Substitutions in a nanobody designed against translation initiation factor IF-1

The target was translation initiation factor IF-1: MSKSEVIEVEAQVVQALPNTMFRCEFELGGKKHMVLTHIAGRLRKNFIRILPGDNVRLELSPYDLTRGRITRRL

The starting nanobody, numbered sequentially like the target, was: EVQLVESGGGVVQPGGSLRLSCAASGFTVSENFMYWYRQAAGIERELIAAIIRRGITNYVDSVKGRFTISRDNSENTMYLQMNSLRAEDTGLYYCARLEIRREGGKNIVLLIWGQGTLVTVSS

Folding the sequences together gives this model.
């Protein structure tokens, strides 16, 4: 199946970090997997606040499964 | 059916080299997201290298310049060339395949693991 180079997952925000970055977690193979994320520019431009506890949709990097980009607050 | 079998681990002195192999069956390595992980005693498995469908690679900082991930499509095998080995590289090395299942309109992400191959770097 031809797929873009990103993997969409749903995750929960665990910690807000400086520079609009966030530590998020989701289950990978039944275990918690931590992902360092940044917020998509569209969310920043629209002043969308992301807080610990929020559920988000993120694009997981297939190059580095510990990195991703938040694309939507759920 | 889907299997990953690592080999090539062993005991090596600091500064030495090893090449690990991950033989795959039940799927095509070049059509998948593939990874090497390692696990030192008392630590959770950590991602160290990735190779994706188009052959693009990525490495964690601690192994950049020393480790090279590659694949041989004719053998359906992924490799990890490890050079300039250090004591802190000691651990159990796993290859892994990312599997994505779509259930109820959402992605469920899994890693399919091999059994691991032990690398010991000791003086």

All structures and effects on binding described here were computed by a structure prediction model, and none was measured experimentally.

Step 1 made the substitution Y35→W in CDR1, where the tyrosine hydrogen-bonded to the backbone of target P62 and rested against target L65. Predicted binding was weaker than for the starting design. The variant could not be placed reliably on the target, perhaps because tryptophan is bulkier and lacks the hydrogen-bonding hydroxyl.

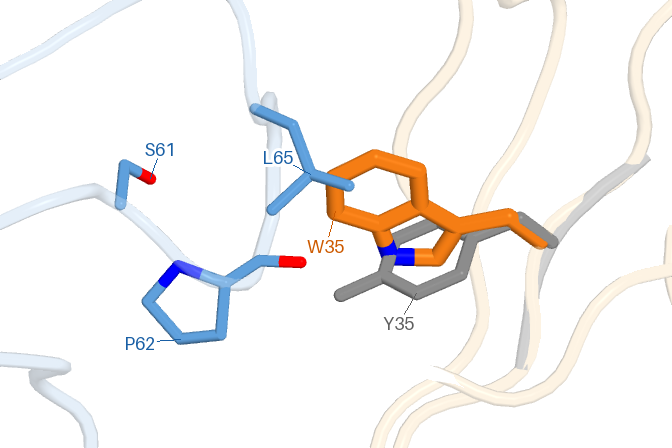
Y35→W overlaid on the earlier pose, with the old side chain in gray, the new one in orange and target S61, P62 and L65 in blue. The close-ups each come from a single predicted structure, whose polar contacts are dashed; some don't hold up in repeat predictions, and the text doesn't count them.

Step 2 introduced R102→L at a CDR3 position that had no consistent contact with the target. The predicted effect was negative. The binding mode became uncertain, a result that the contacts did not explain.

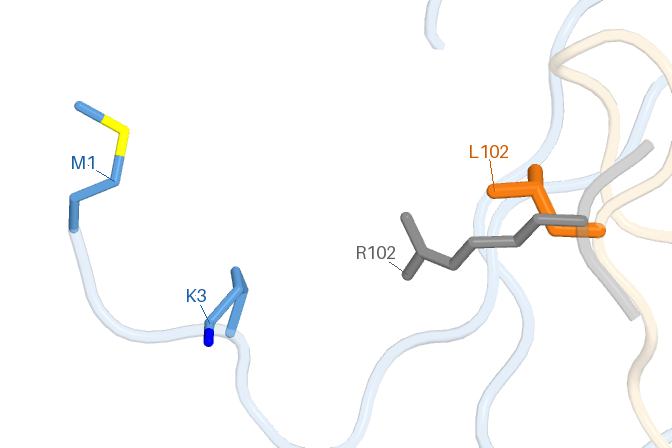
R102→L, shown with target M1 and K3.

In step 3, I52→R replaced a CDR2 isoleucine that lay against target P62 and Y63. This variant ranked lower and had no well-defined orientation on the target. A long, charged side chain probably suited those rings less well than a compact hydrophobic one.

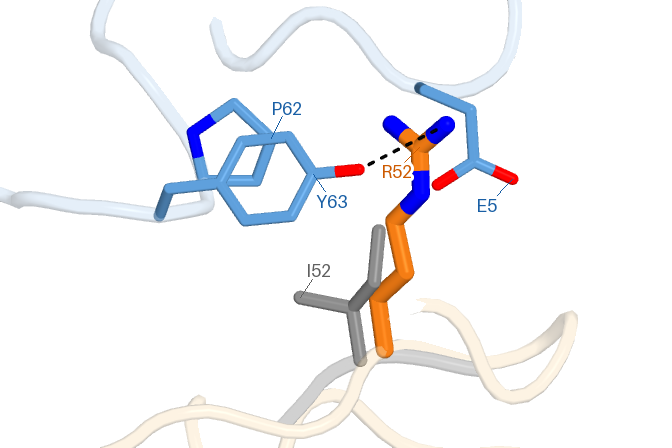
I52→R, with target E5, P62 and Y63.

Step 4 tested I56→P in CDR2, where the isoleucine touched target Y63. The substitution was predicted to be harmless but offered no advantage and was not kept. Proline also contacted Y63, suggesting that isoleucine was not specifically required.

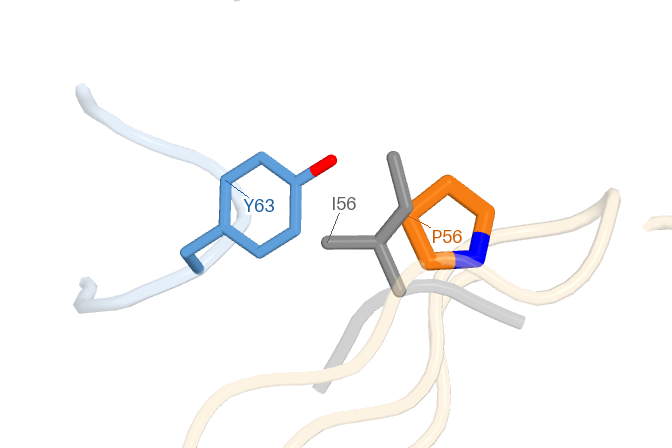
I56→P beside target Y63.

Step 5 combined F33→Y + I100→Y + N107→K. In CDR1, F33 had contacted target I7 and P62; in CDR3, I100 had touched target I7 and N107 had hydrogen-bonded to the backbone of target E8. Together the substitutions were predicted to diminish binding, and no reliable complex emerged. The tyrosines may have crowded the hydrophobic patch around I7, but no single change could be blamed.

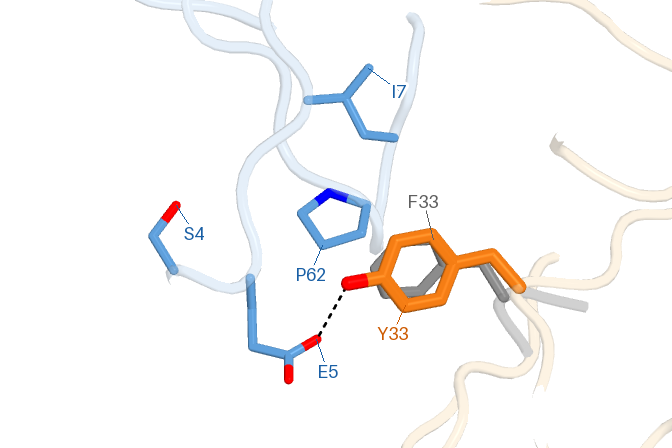
F33→Y from the combined variant, with target S4, E5, I7 and P62.

Step 6, I52→K, returned to the isoleucine lying against target P62 and Y63. Predicted binding was weaker, and the nanobody's placement was uncertain. As with arginine, the likely cause was a flexible, positively charged side chain at a largely nonpolar contact.

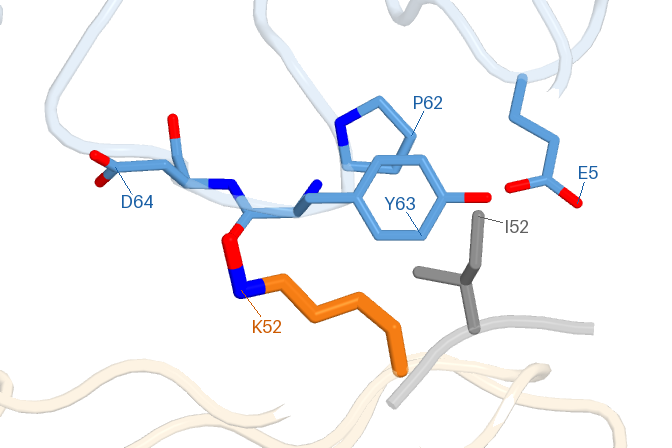
I52→K, with target E5, P62, Y63 and D64.

In step 7, L98→M changed a CDR3 leucine that touched target I7 and L65. The predicted effect was neutral, so leucine stayed. Methionine reached the same residues, consistent with its similar size and hydrophobicity.

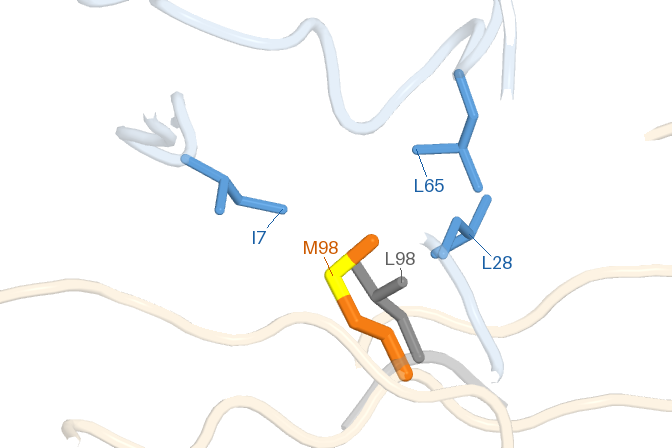
L98→M, with target I7, L28 and L65.

Step 8 made L111→F in CDR3, where the leucine sat against target L28. This was predicted to be harmful. No dependable binding geometry was obtained, possibly because the rigid aromatic ring needed more room than leucine.

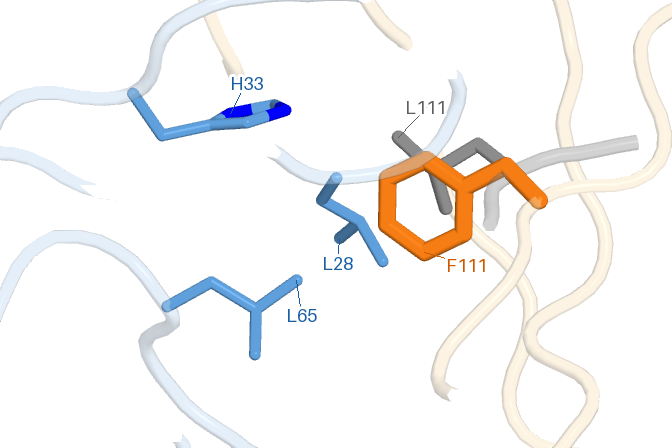
L111→F, with target L28, H33 and L65.

Step 9, N107→L, replaced the asparagine that hydrogen-bonded to the backbone of target E8. The variant ranked lower and could not be positioned with confidence. Leucine is similar in size but has no side-chain amide, so a polar attachment to this target strand may have been lost.

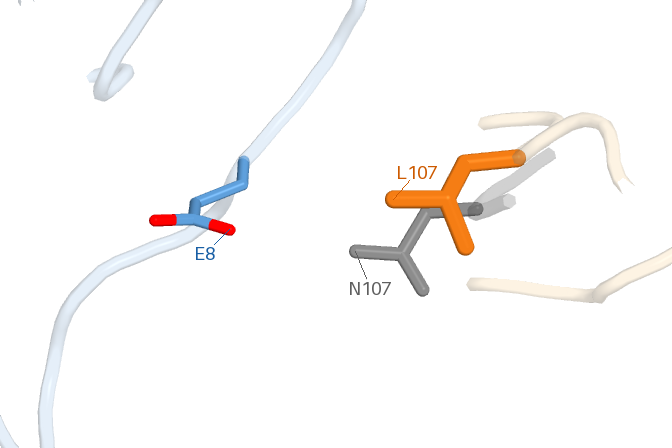
N107→L beside target E8.

In step 10, I56→G removed the CDR2 side chain that leaned on target Y63. The predicted effect was positive, and the variant replaced the starting sequence as the best design so far. Glycine only grazed Y63, while binder R53 gained a hydrogen bond to the backbone of target S4 and binder L111 lost contact with target L28. Glycine may have let CDR2 settle into a shape less accessible to isoleucine or proline.

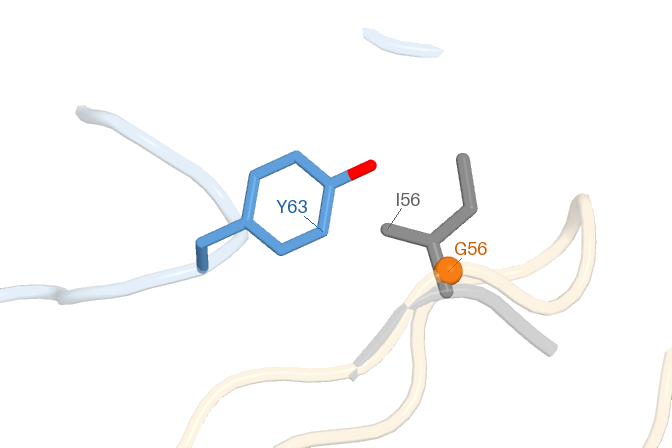
I56→G beside target Y63.

Step 11 introduced L110→N in CDR3, where the leucine only brushed target L28 and G29. Predicted binding was stronger, and the substitution was carried forward with G56. Asparagine fitted against G29, binder V109 gained contact with target F26, and binder L111 met target L28 and L65, although binder N58 lost its hydrogen bond to the backbone of target Y63. A polar residue at this peripheral position may have helped seat its hydrophobic neighbours.

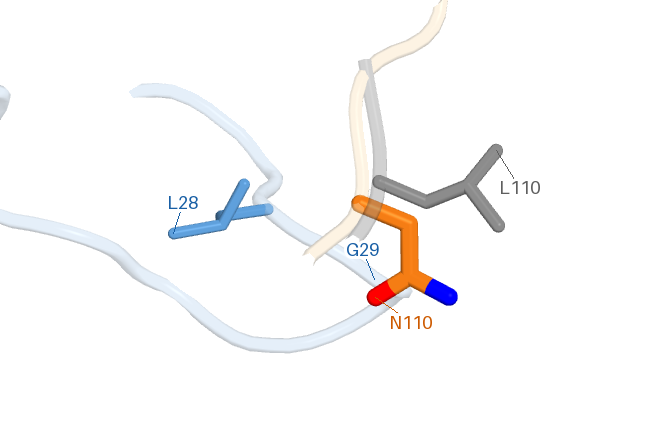
L110→N, with target L28 and G29.

Step 12 combined R53→N + R54→K + V109→D. In CDR2, R53 had hydrogen-bonded to the backbone of target S4 and formed a salt bridge with target E5, which binder R54 also touched. In CDR3, V109 had nestled among target V9, F26 and L28, with a main-chain hydrogen bond to target G29. The variant ranked far below the best design so far and gave no trustworthy complex. Placing aspartate's charge in a hydrophobic patch was a plausible cause, though its effect was not isolated.

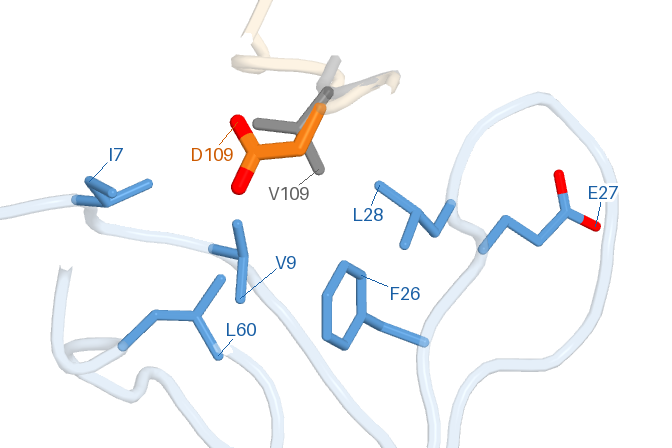
V109→D overlaid on the earlier pose, with target I7, V9, F26, E27, L28 and L60.

In step 13, R54→S shortened the CDR2 side chain lying against target E5. It was predicted to boost binding and was retained. Serine hydrogen-bonded to E5 through both its backbone and its hydroxyl, which suggested that well-placed donors mattered more here than a positive charge.

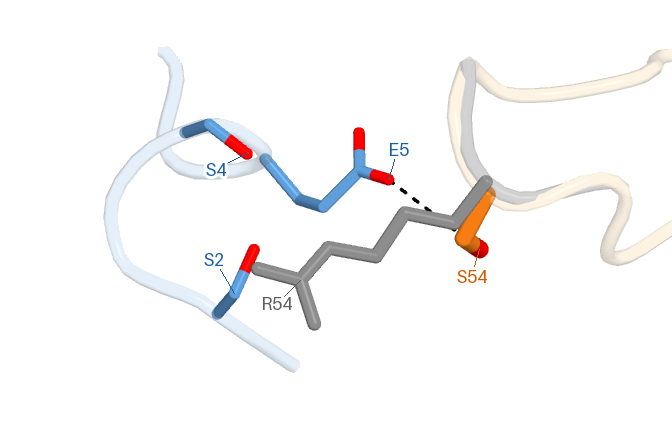
R54→S, with target S2, S4 and E5.

Step 14, V109→Q, altered the valine that contacted target V9, F26 and L28 and paired with the backbone of target G29. The predicted effect was strongly negative. Glutamine nevertheless preserved these interactions and added a hydrogen bond to the backbone of target E27. That bond probably did not repay the cost of burying a polar amide among hydrophobic side chains.

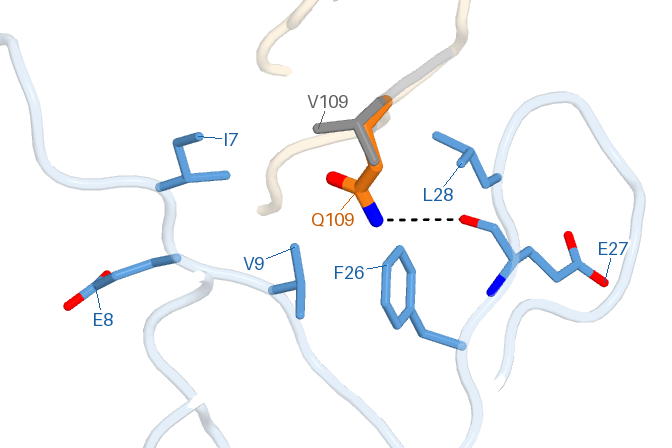
V109→Q, with target I7, E8, V9, F26, E27 and L28.

Step 15 tested Y35→V at the tyrosine that bonded to the backbone of target P62 and touched target L65. Predicted binding was much weaker, with no clear binding mode. Valine was presumably too short to reach either partner and, like tryptophan, lacked the hydroxyl.

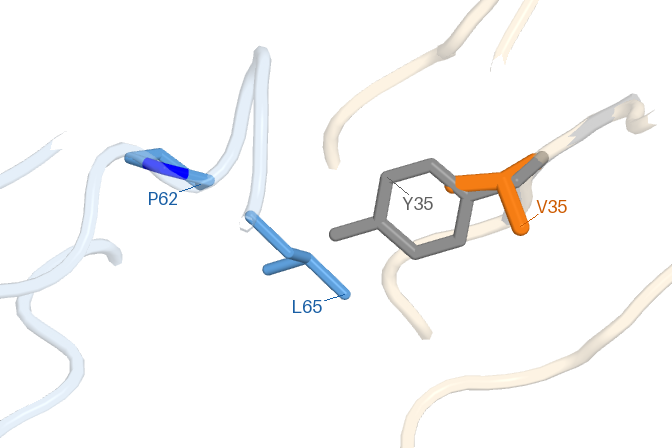
Y35→V overlaid on the earlier pose, with target P62 and L65.

In step 16, K106→R exchanged a CDR3 lysine that lay against target E10 and formed a salt bridge with it. The variant ranked about level with the best design so far and was not adopted. Arginine made only marginal contact with E10, suggesting that the salt bridge contributed little.

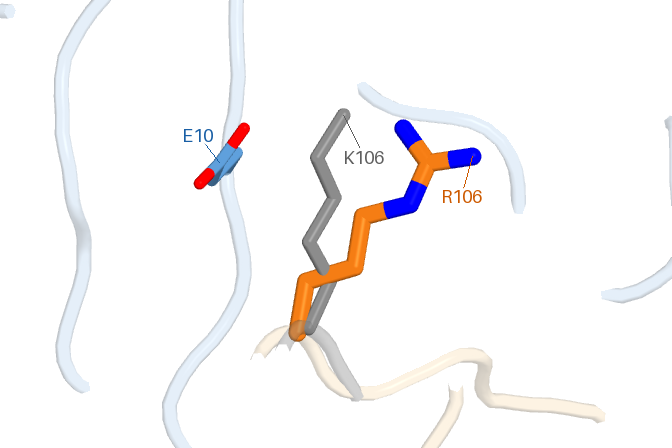
K106→R beside target E10.

Step 17 combined N58→R + K106→R + V109→L. Binder N58, in CDR2, had touched target Y63, K106 had paired with target E10, and V109 had contacted target V9, F26, L28 and G29. The combination was predicted to be helpful and was kept. R58 stayed against Y63, and R106 touched E10 without a salt bridge. L109 contacted target I7, V9 and F26 and preserved the main-chain bond to G29. Elsewhere, binder Y35 lost contact with target L65, as did binder L98 with target I7. Leucine may have filled the hydrophobic patch better, but neither it nor R58 was tested alone, and R106 by itself had been neutral.

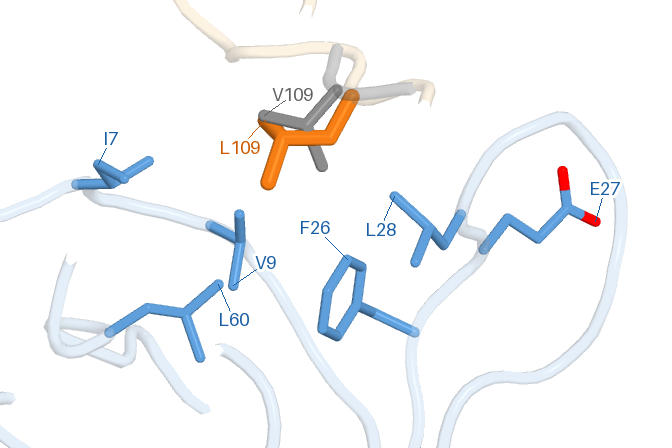
V109→L from the combined variant, with target I7, V9, F26, E27, L28 and L60.

The best design overall carried R54→S + I56→G + N58→R + K106→R + V109→L + L110→N. It ranked far higher than the starting design, and its interface was predicted with confidence. Its sequence was: EVQLVESGGGVVQPGGSLRLSCAASGFTVSENFMYWYRQAAGIERELIAAIIRSGGTRYVDSVKGRFTISRDNSENTMYLQMNSLRAEDTGLYYCARLEIRREGGRNILNLIWGQGTLVTVSS

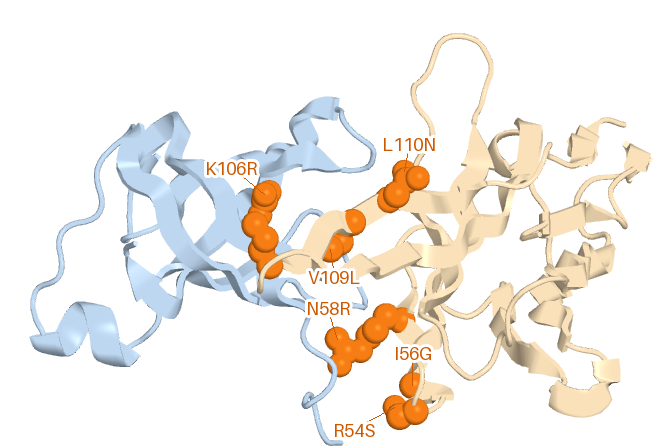
The final complex, with the target in pale blue, the nanobody in pale orange and side chains that differ from the start as orange spheres.

Overall, the predictions favored a hydrophobic centre with polar attachments around it. Binder L98, I100, L109 and L111 covered target I7, V9, F26, L28 and L65, with aliphatic side chains preferred at positions 109 and 111 and methionine tolerated at 98. Binder F33, L47, A50, I52 and R58 met the target loop from P62 to D64. Hydrogen bonds to the target backbone came from tyrosine at binder position 35, asparagine at 107 and the main chain at 109. At the edges, the predictions favored serine at 54 facing target E5, glycine at 56 and asparagine at 110, and accepted lysine or arginine at 106. They disfavored positive charge at 52, polar or charged residues at 109, phenylalanine at 111, leucine at 102 or 107, and tryptophan or valine in place of the tyrosine at 35.